# A minibinder against a Marfavirus protease inhibitor

A loop tryptophan is the landmark of this site on a protease inhibitor from Marfavirus, and a 64-residue helical minibinder folds around it. The structures and binding outcomes described here come from computation, not experiment.

Target sequence: MSVTGKTFKLTDEKFKEYLGRYSTIAEVFVECNPTNLPFKVLACDEGGNILAIEIPGGKVLRADEDELSEYWCIFLDTAYNRDMPGFHLVEADPVVAPSEEETGYYVLTVNKDSKAILGPLTSKDAYEFAERQALNAVPEVVVQVLKIEATASVEVKFK

Starting binder: GKTIEESIKQLVKMMQYKGQRDHVLDFLEYIRYMFPDKFDEIIEEAMKNLPEEKAKELLALANQ

In silico complex, binder last:
Amino acid sequence: MSVTGKTFKLTDEKFKEYLGRYSTIAEVFVECNPTNLPFKVLACDEGGNILAIEIPGGKVLRADEDELSEYWCIFLDTAYNRDMPGFHLVEADPVVAPSEEETGYYVLTVNKDSKAILGPLTSKDAYEFAERQALNAVPEVVVQVLKIEATASVEVKFK
Amino acid sequence: GKTIEESIKQLVKMMQYKGQRDHVLDFLEYIRYMFPDKFDEIIEEAMKNLPEEKAKELLALANQ
Repeated sequence: MSVTGKTFKLTDEKFKEYLGRYSTIAEVFVECNPTNLPFKVLACDEGGNILAIEIPGGKVLRADEDELSEYWCIFLDTAYNRDMPGFHLVEADPVVAPSEEETGYYVLTVNKDSKAILGPLTSKDAYEFAERQALNAVPEVVVQVLKIEATASVEVKFK
Repeated sequence: GKTIEESIKQLVKMMQYKGQRDHVLDFLEYIRYMFPDKFDEIIEEAMKNLPEEKAKELLALANQ
């Protein structure tokens, strides 16, 4: 049985041990996840050992790669089995990521007889793109940042 | 659960990696839990499949 796609966190006791940073994996884990937020399992081997995880904020840790090149796995399958020695991962609800910056911004570029619209974008991306467009445009081009503030909808019923 | 043979193979594989000390300790506790009467035999068999330096490391961890 694979736990791929499930969300776990270290028990508070194990995380307290990790704060001592006595191993490379504890050090890397604490640096990426200093408040012990739940993480997602991305991959397991055939035995259920966890090979890759995703920390909230998007950092991915993979065994046998980069910072963890000295590790065959990130966690043993026994880590999430409550009835086994070495249990230290509890299943948890996924972290609701801080909402990504609100989207709903568009960049309208108008050049005499043509219009182009790009979006939806975040505010930051829309203003950065509009600035780049304006810097590269001939004088008669108008570049605007638009925000959708509301959407109307209509339900149609047929008899 | 893993069989005795699967446990020996996993120990040998884990010992090939330098950073696995905590995982090896956890897995040794699993072996003690699952096969208390065979623990020493499992360790001895794993040691036969490791270079001398790694076999000494495993034995030290198993006696901790």

The binder's first helix and the following loop meet target Trp72, while its second helix runs from target Tyr71 past Leu76 to Met84. All mutations are in the binder. Each mutant is built on and compared with the baseline, the best design so far.

## Helix 2 and the Tyr71 loop

Together, D22E, H23M and Y30D make the design more likely to bind, by the model. Binder position 22 leaves the like charge of target Glu17, touching Ser23 and hydrogen bonding to Tyr71 instead. Binder Met23 trades the histidine's broader contacts for target Ile25 and Tyr71. Binder Asp30 adds hydrogen bonds to target Thr78 and the Gly86 backbone. Charge relief and new bonds may both help, and all three mutations enter the baseline.

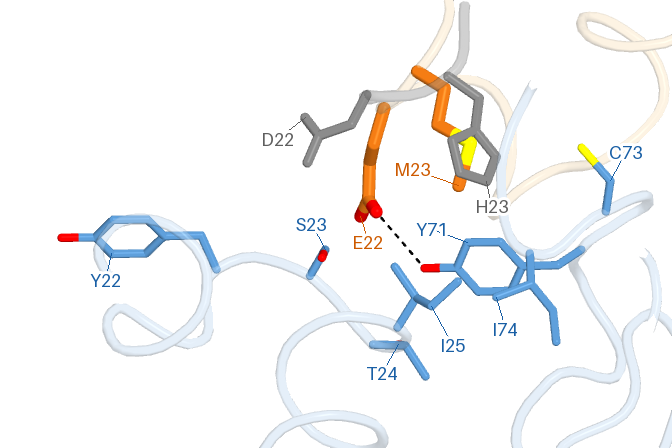
H23M and D22E near target Ser23, Ile25 and Tyr71, with old side chains gray, new ones orange and target residues blue. Here and below, any dashes link polar atoms that lie close in one sampled model; the discussion ignores those that don't recur across predictions.

With Q10E, E22D and M34F, predicted binding becomes far less likely. Binder Glu10 retains the glutamine's hydrogen bond to target Asn49 but brings a negative charge near Asp77. The other two positions keep their partners, so repulsion is a plausible but unisolated cause.

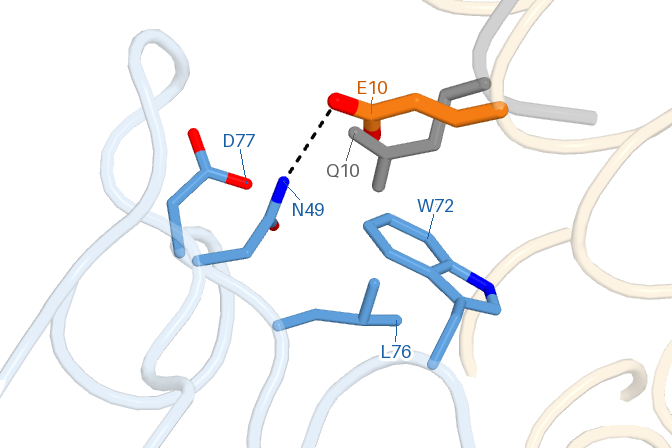
Q10E beside target Asn49, Trp72 and Asp77.

The Q10N and Q20Y mutant is much less likely to bind in the model. The shorter binder Asn10 loses the bond to target Asn49. Binder Tyr20 preserves the glutamine's contacts, but neighboring Gly19 exchanges its backbone bond to target Glu70 for one to Tyr71.

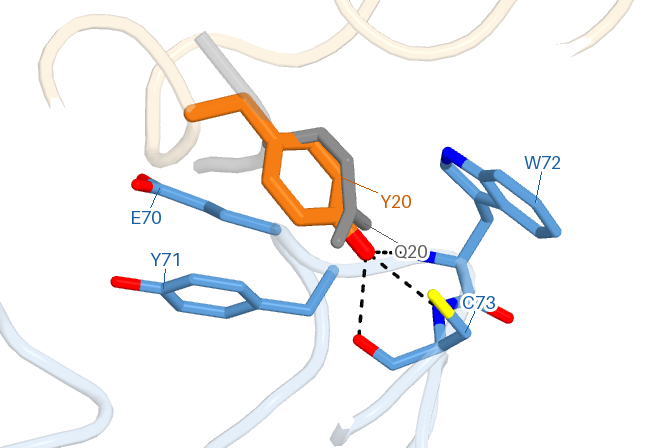
Q20Y against target Glu70 through Cys73.

M23K alone lowers the computed likelihood of binding. The lysine keeps target Tyr71 and bonds to the Ile74 backbone, but loses Ile25. A charge probably suits these largely nonpolar surroundings poorly.

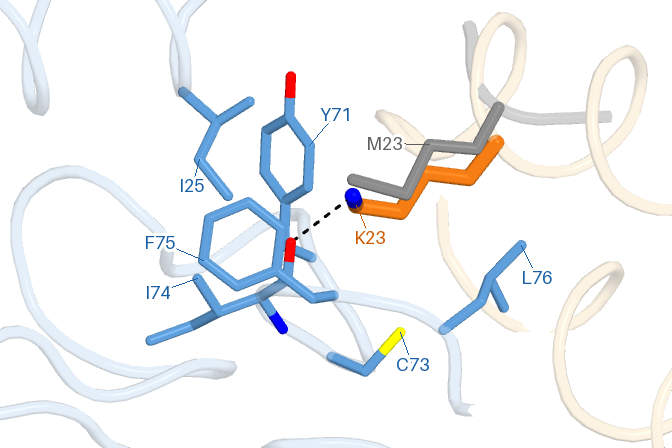
M23K among target Ile25, Tyr71 and Ile74.

Pairing M23Y with E29D also leaves the design less likely to bind, by the model. Binder Tyr23 adds contacts with target Cys73, Ile74 and Leu76, while binder Gln20 loses its bond to the Trp72 backbone. Position 29 still only grazes target Pro85. More contacts need not mean a better fit.

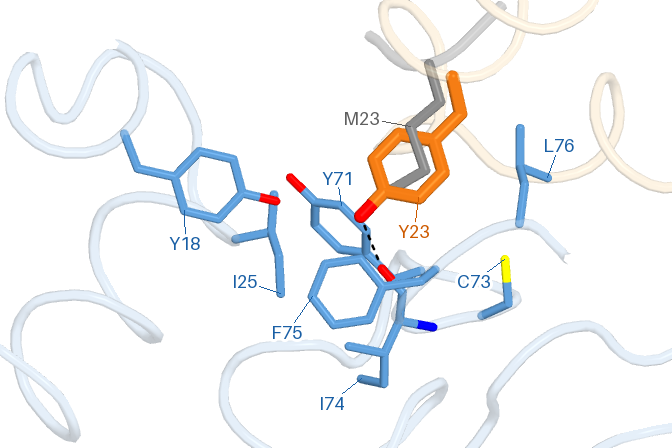
M23Y among target Ile25, Tyr71 and Leu76.

## Helix 1 and the surroundings of Trp72

The mutant carrying K13A, E29A and D30N is about as likely to bind as the baseline, by the model, and is not adopted. Binder Ala13 still touches target Trp72, and position 29 stays marginal. Binder Asn30 keeps the bond to target Thr78 but loses Gly86, while binder Tyr17 gains a bond to Asp64. These shifts may offset one another.

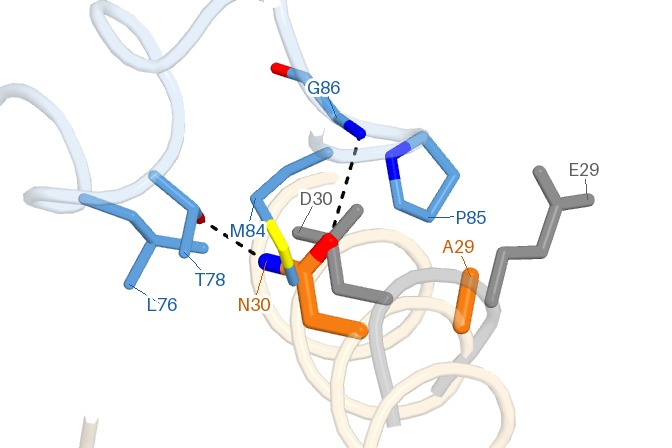
D30N and E29A near target Thr78, Met84 and Pro85.

K2P, K13R and Y17W make modelled binding far less likely. Proline cannot form binder Lys2's salt bridge to target Asp77, and the other mutations enlarge residues that rest against Trp72. No reliable placement emerges, so the new contacts are unknown.

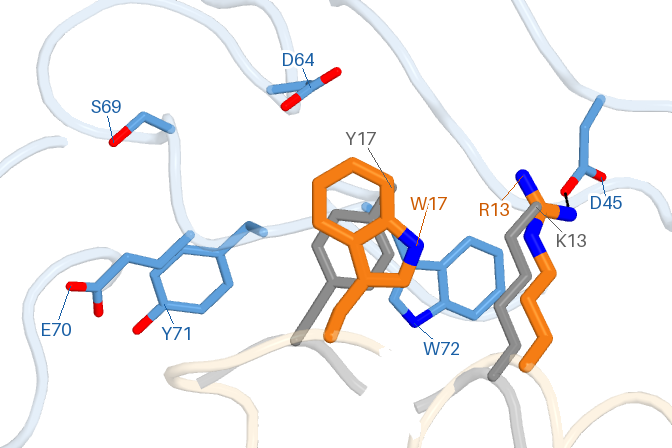
Y17W and K13R near target Glu70, Tyr71 and Trp72.

For K13W with E22Q, the predicted chance of binding falls sharply. Binder Trp13 still meets target Trp72, but Gln22 loses the glutamate's hold on target Ser23 and Tyr71. Binder Gln20 also loses its bond to the Cys73 backbone. Either added bulk or lost charge could be responsible.

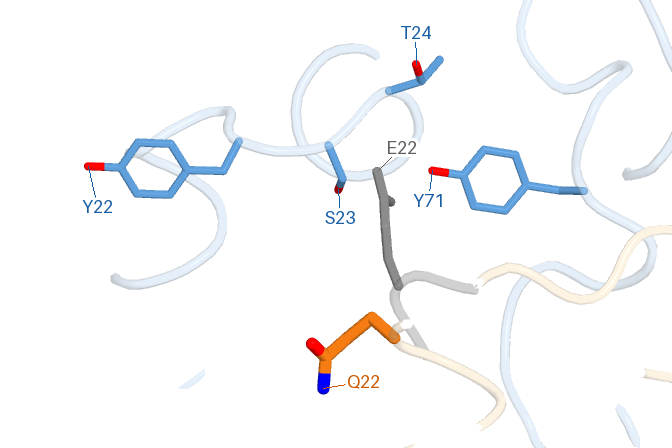
E22Q beside target Ser23 and Tyr71.

The model finds a mutant with K18F, Q20R and E29D much less likely to bind. Binder Lys18 normally lies against acidic target Glu70, and Gln20 bonds to the loop backbone. Larger replacements may disrupt this arrangement, but the mutant's position is too uncertain to tell.

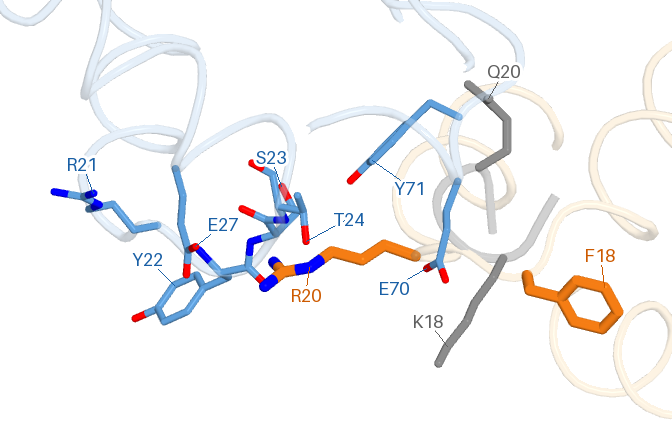
Q20R and K18F laid onto the earlier design's pose, near target Glu70 and Tyr71.

M14V by itself is less likely to bind, by the model. Binder Met14 spans target Trp72 and Leu76, whereas valine reaches only Trp72, and bonds from binder Gly19 and Gln20 to the loop backbone are lost. Nonpolar length appears to matter here.

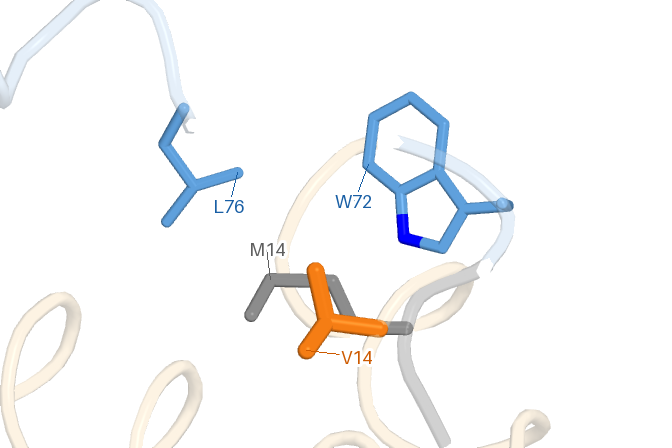
M14V beside target Trp72 and Leu76.

## The start of helix 2

Q20N raises the predicted likelihood of binding and joins the baseline. Like the glutamine, binder Asn20 contacts target Tyr71 and Trp72 and bonds to the backbone of Trp72 and Cys73. The shorter amide may fit with less strain, though the contacts do not establish why.

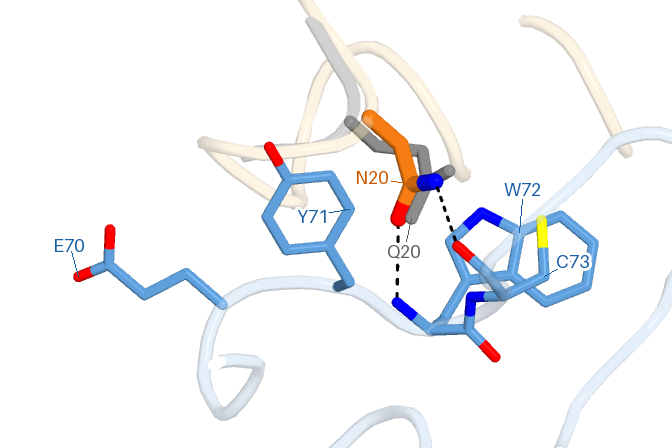
Q20N against target Tyr71, Trp72 and Cys73.

Combining G19F, N20Q and E29Q makes binding less likely in the model. Binder Phe19 loses the glycine's backbone bond to target Glu70, and Gln20 bonds there instead of to Trp72 and Cys73. Binder Gln29 now meets target Pro85 and Lys18 gains a salt bridge to Asp64, apparently without compensating.

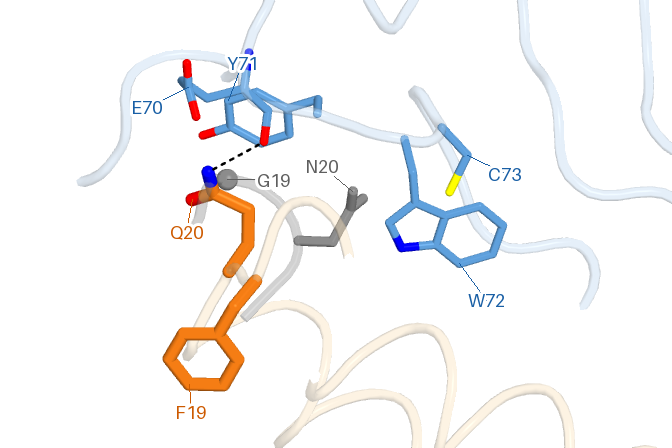
N20Q and G19F along target Glu70 through Cys73.

## The Met84 patch

With M34E alone, the design is far less likely to bind, by the model. Binder Met34 nestles against target Met84, which glutamate hardly reaches. A carboxylate is presumably a poor partner for this hydrophobic side chain.

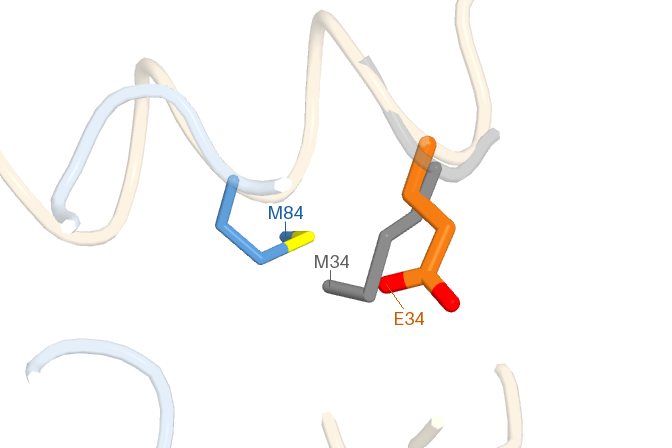
M34E beside target Met84.

N20Y, F27L and D30S together greatly reduce the computed chance of binding. Binder Tyr20 loses the asparagine's hold on the target loop, Leu27 only brushes target Leu76, and Ser30 touches Thr78 without the aspartate's hydrogen bonds. These losses cannot be weighed separately.

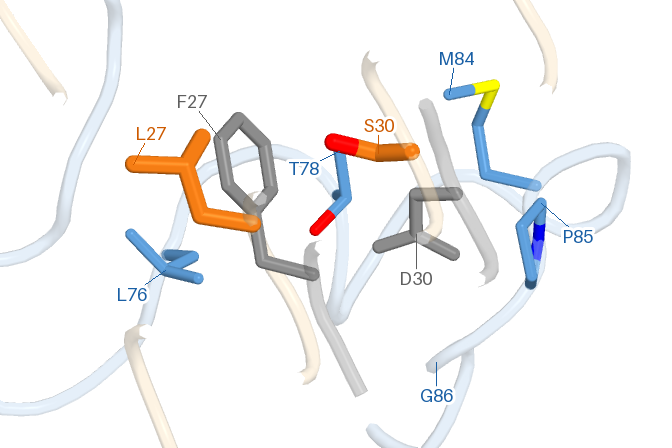
D30S and F27L near target Leu76, Thr78 and Met84.

E29K leaves the binder less likely to bind, by the model. Both side chains merely skim target Pro85, so direct contacts explain little. Binder Met23 shifts from target Leu76 to Ile74, suggesting an indirect effect.

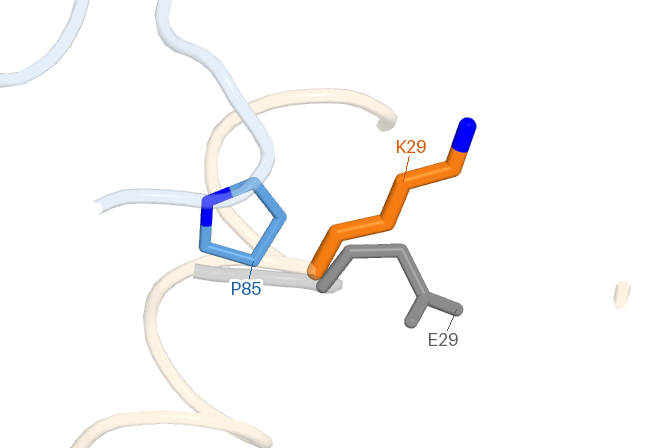
E29K near target Pro85.

For D30Y, M34E and E44K, the model makes binding much less likely. Binder Tyr30 forfeits the bonds to target Thr78 and Gly86, Glu34 again scarcely reaches Met84, and position 44 stays clear of the target. M34E alone already carries a large predicted penalty.

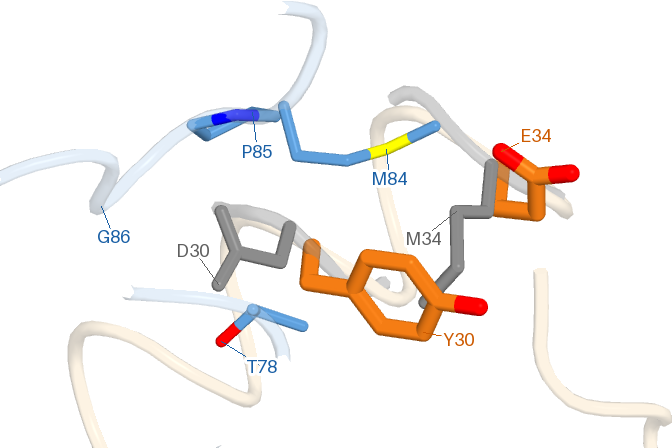
D30Y and M34E near target Thr78, Met84 and Gly86.

## The periphery and the turn between helices

The S7T and L25P mutant is more likely to bind, by the model, and becomes the baseline. Neither position has a stable target contact before or after. Proline may reshape helix 2, but the contacts leave the gain unexplained.

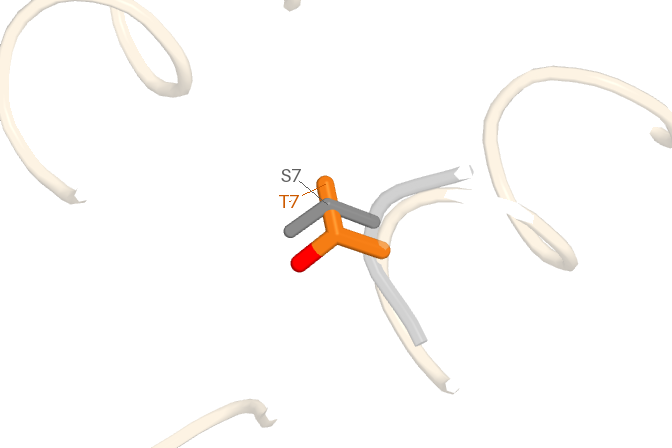
S7T, with no target residue close enough to draw.

Introducing K2Y, K18V and G19D makes predicted binding far less likely. The mutations remove the lysines that meet target Asp77 and Glu70 and add an acid where binder Gly19 bonds to Glu70. Charge mismatch is plausible, although no dependable complex is available to confirm it.

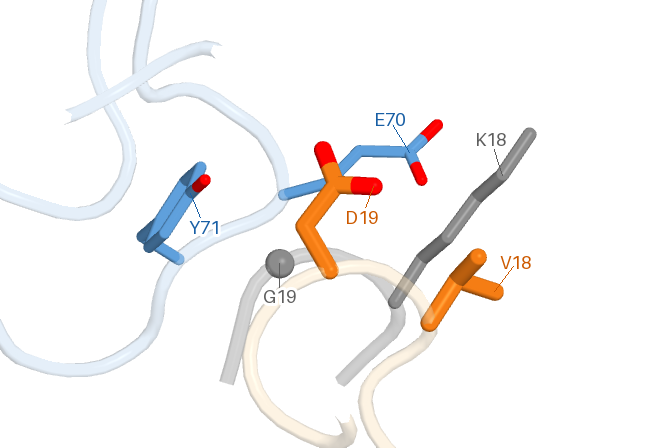
G19D and K18V near target Glu70 and Tyr71.

N20I with E22G is much less likely to bind, according to the model. Binder Ile20 has no side-chain amide and makes only a backbone bond to target Glu70. Binder Gly22 loses target Ser23 and may also loosen the helix.

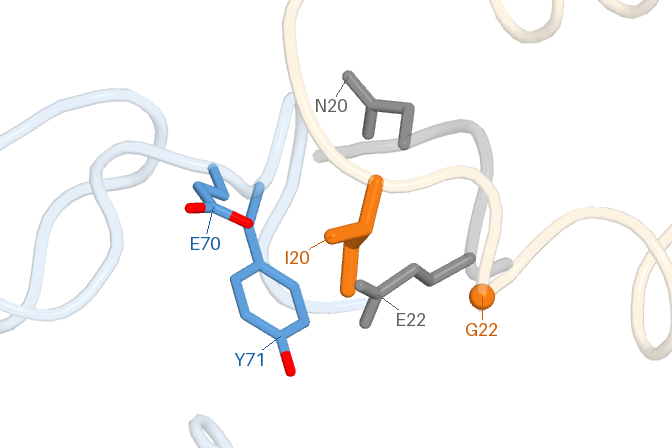
N20I and E22G near target Glu70 and Tyr71, with the old binder laid onto the new pose.

## The whole interface

The best design carries S7T, Q20N, D22E, H23M, L25P and Y30D. It is far more likely to bind than the starting design, by the model, and its interface is confidently predicted.

Final binder: GKTIEETIKQLVKMMQYKGNREMVPDFLEDIRYMFPDKFDEIIEEAMKNLPEEKAKELLALANQ

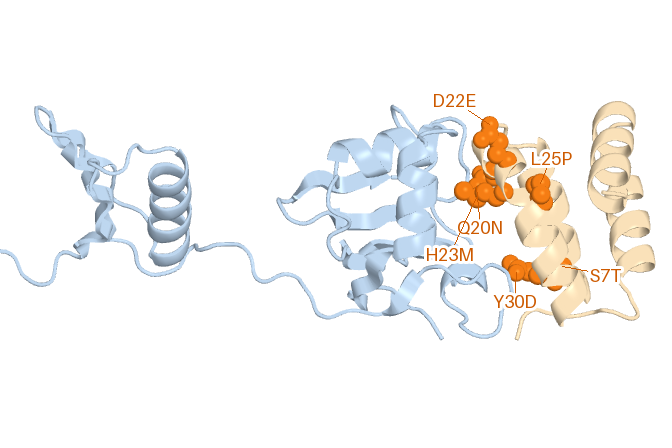
The final complex, with the target pale blue, the binder pale orange and side chains that differ from the start as orange spheres.

The predictions favor a short amide at binder position 20, bonding to the backbone of target Trp72 and Cys73. They also favor methionines at binder positions 14, 23 and 34, covering target Trp72, Tyr71, Leu76 and Met84. Valine at 14, lysine at 23 and glutamate at 34 are each disfavored on their own.

Combined mutations give less certain support for binder Glu22 near target Ser23 and for aspartate, or perhaps asparagine, at 30 bonding to target Thr78. They likewise suggest keeping binder Gln10 against target Asn49, Tyr17 against Trp72, Phe27 against Leu76, and Lys2 and Lys18 against Asp77 and Glu70. The predictions argue against new acids near those target carboxylates, and against bulky side chains at binder positions 19 and 20.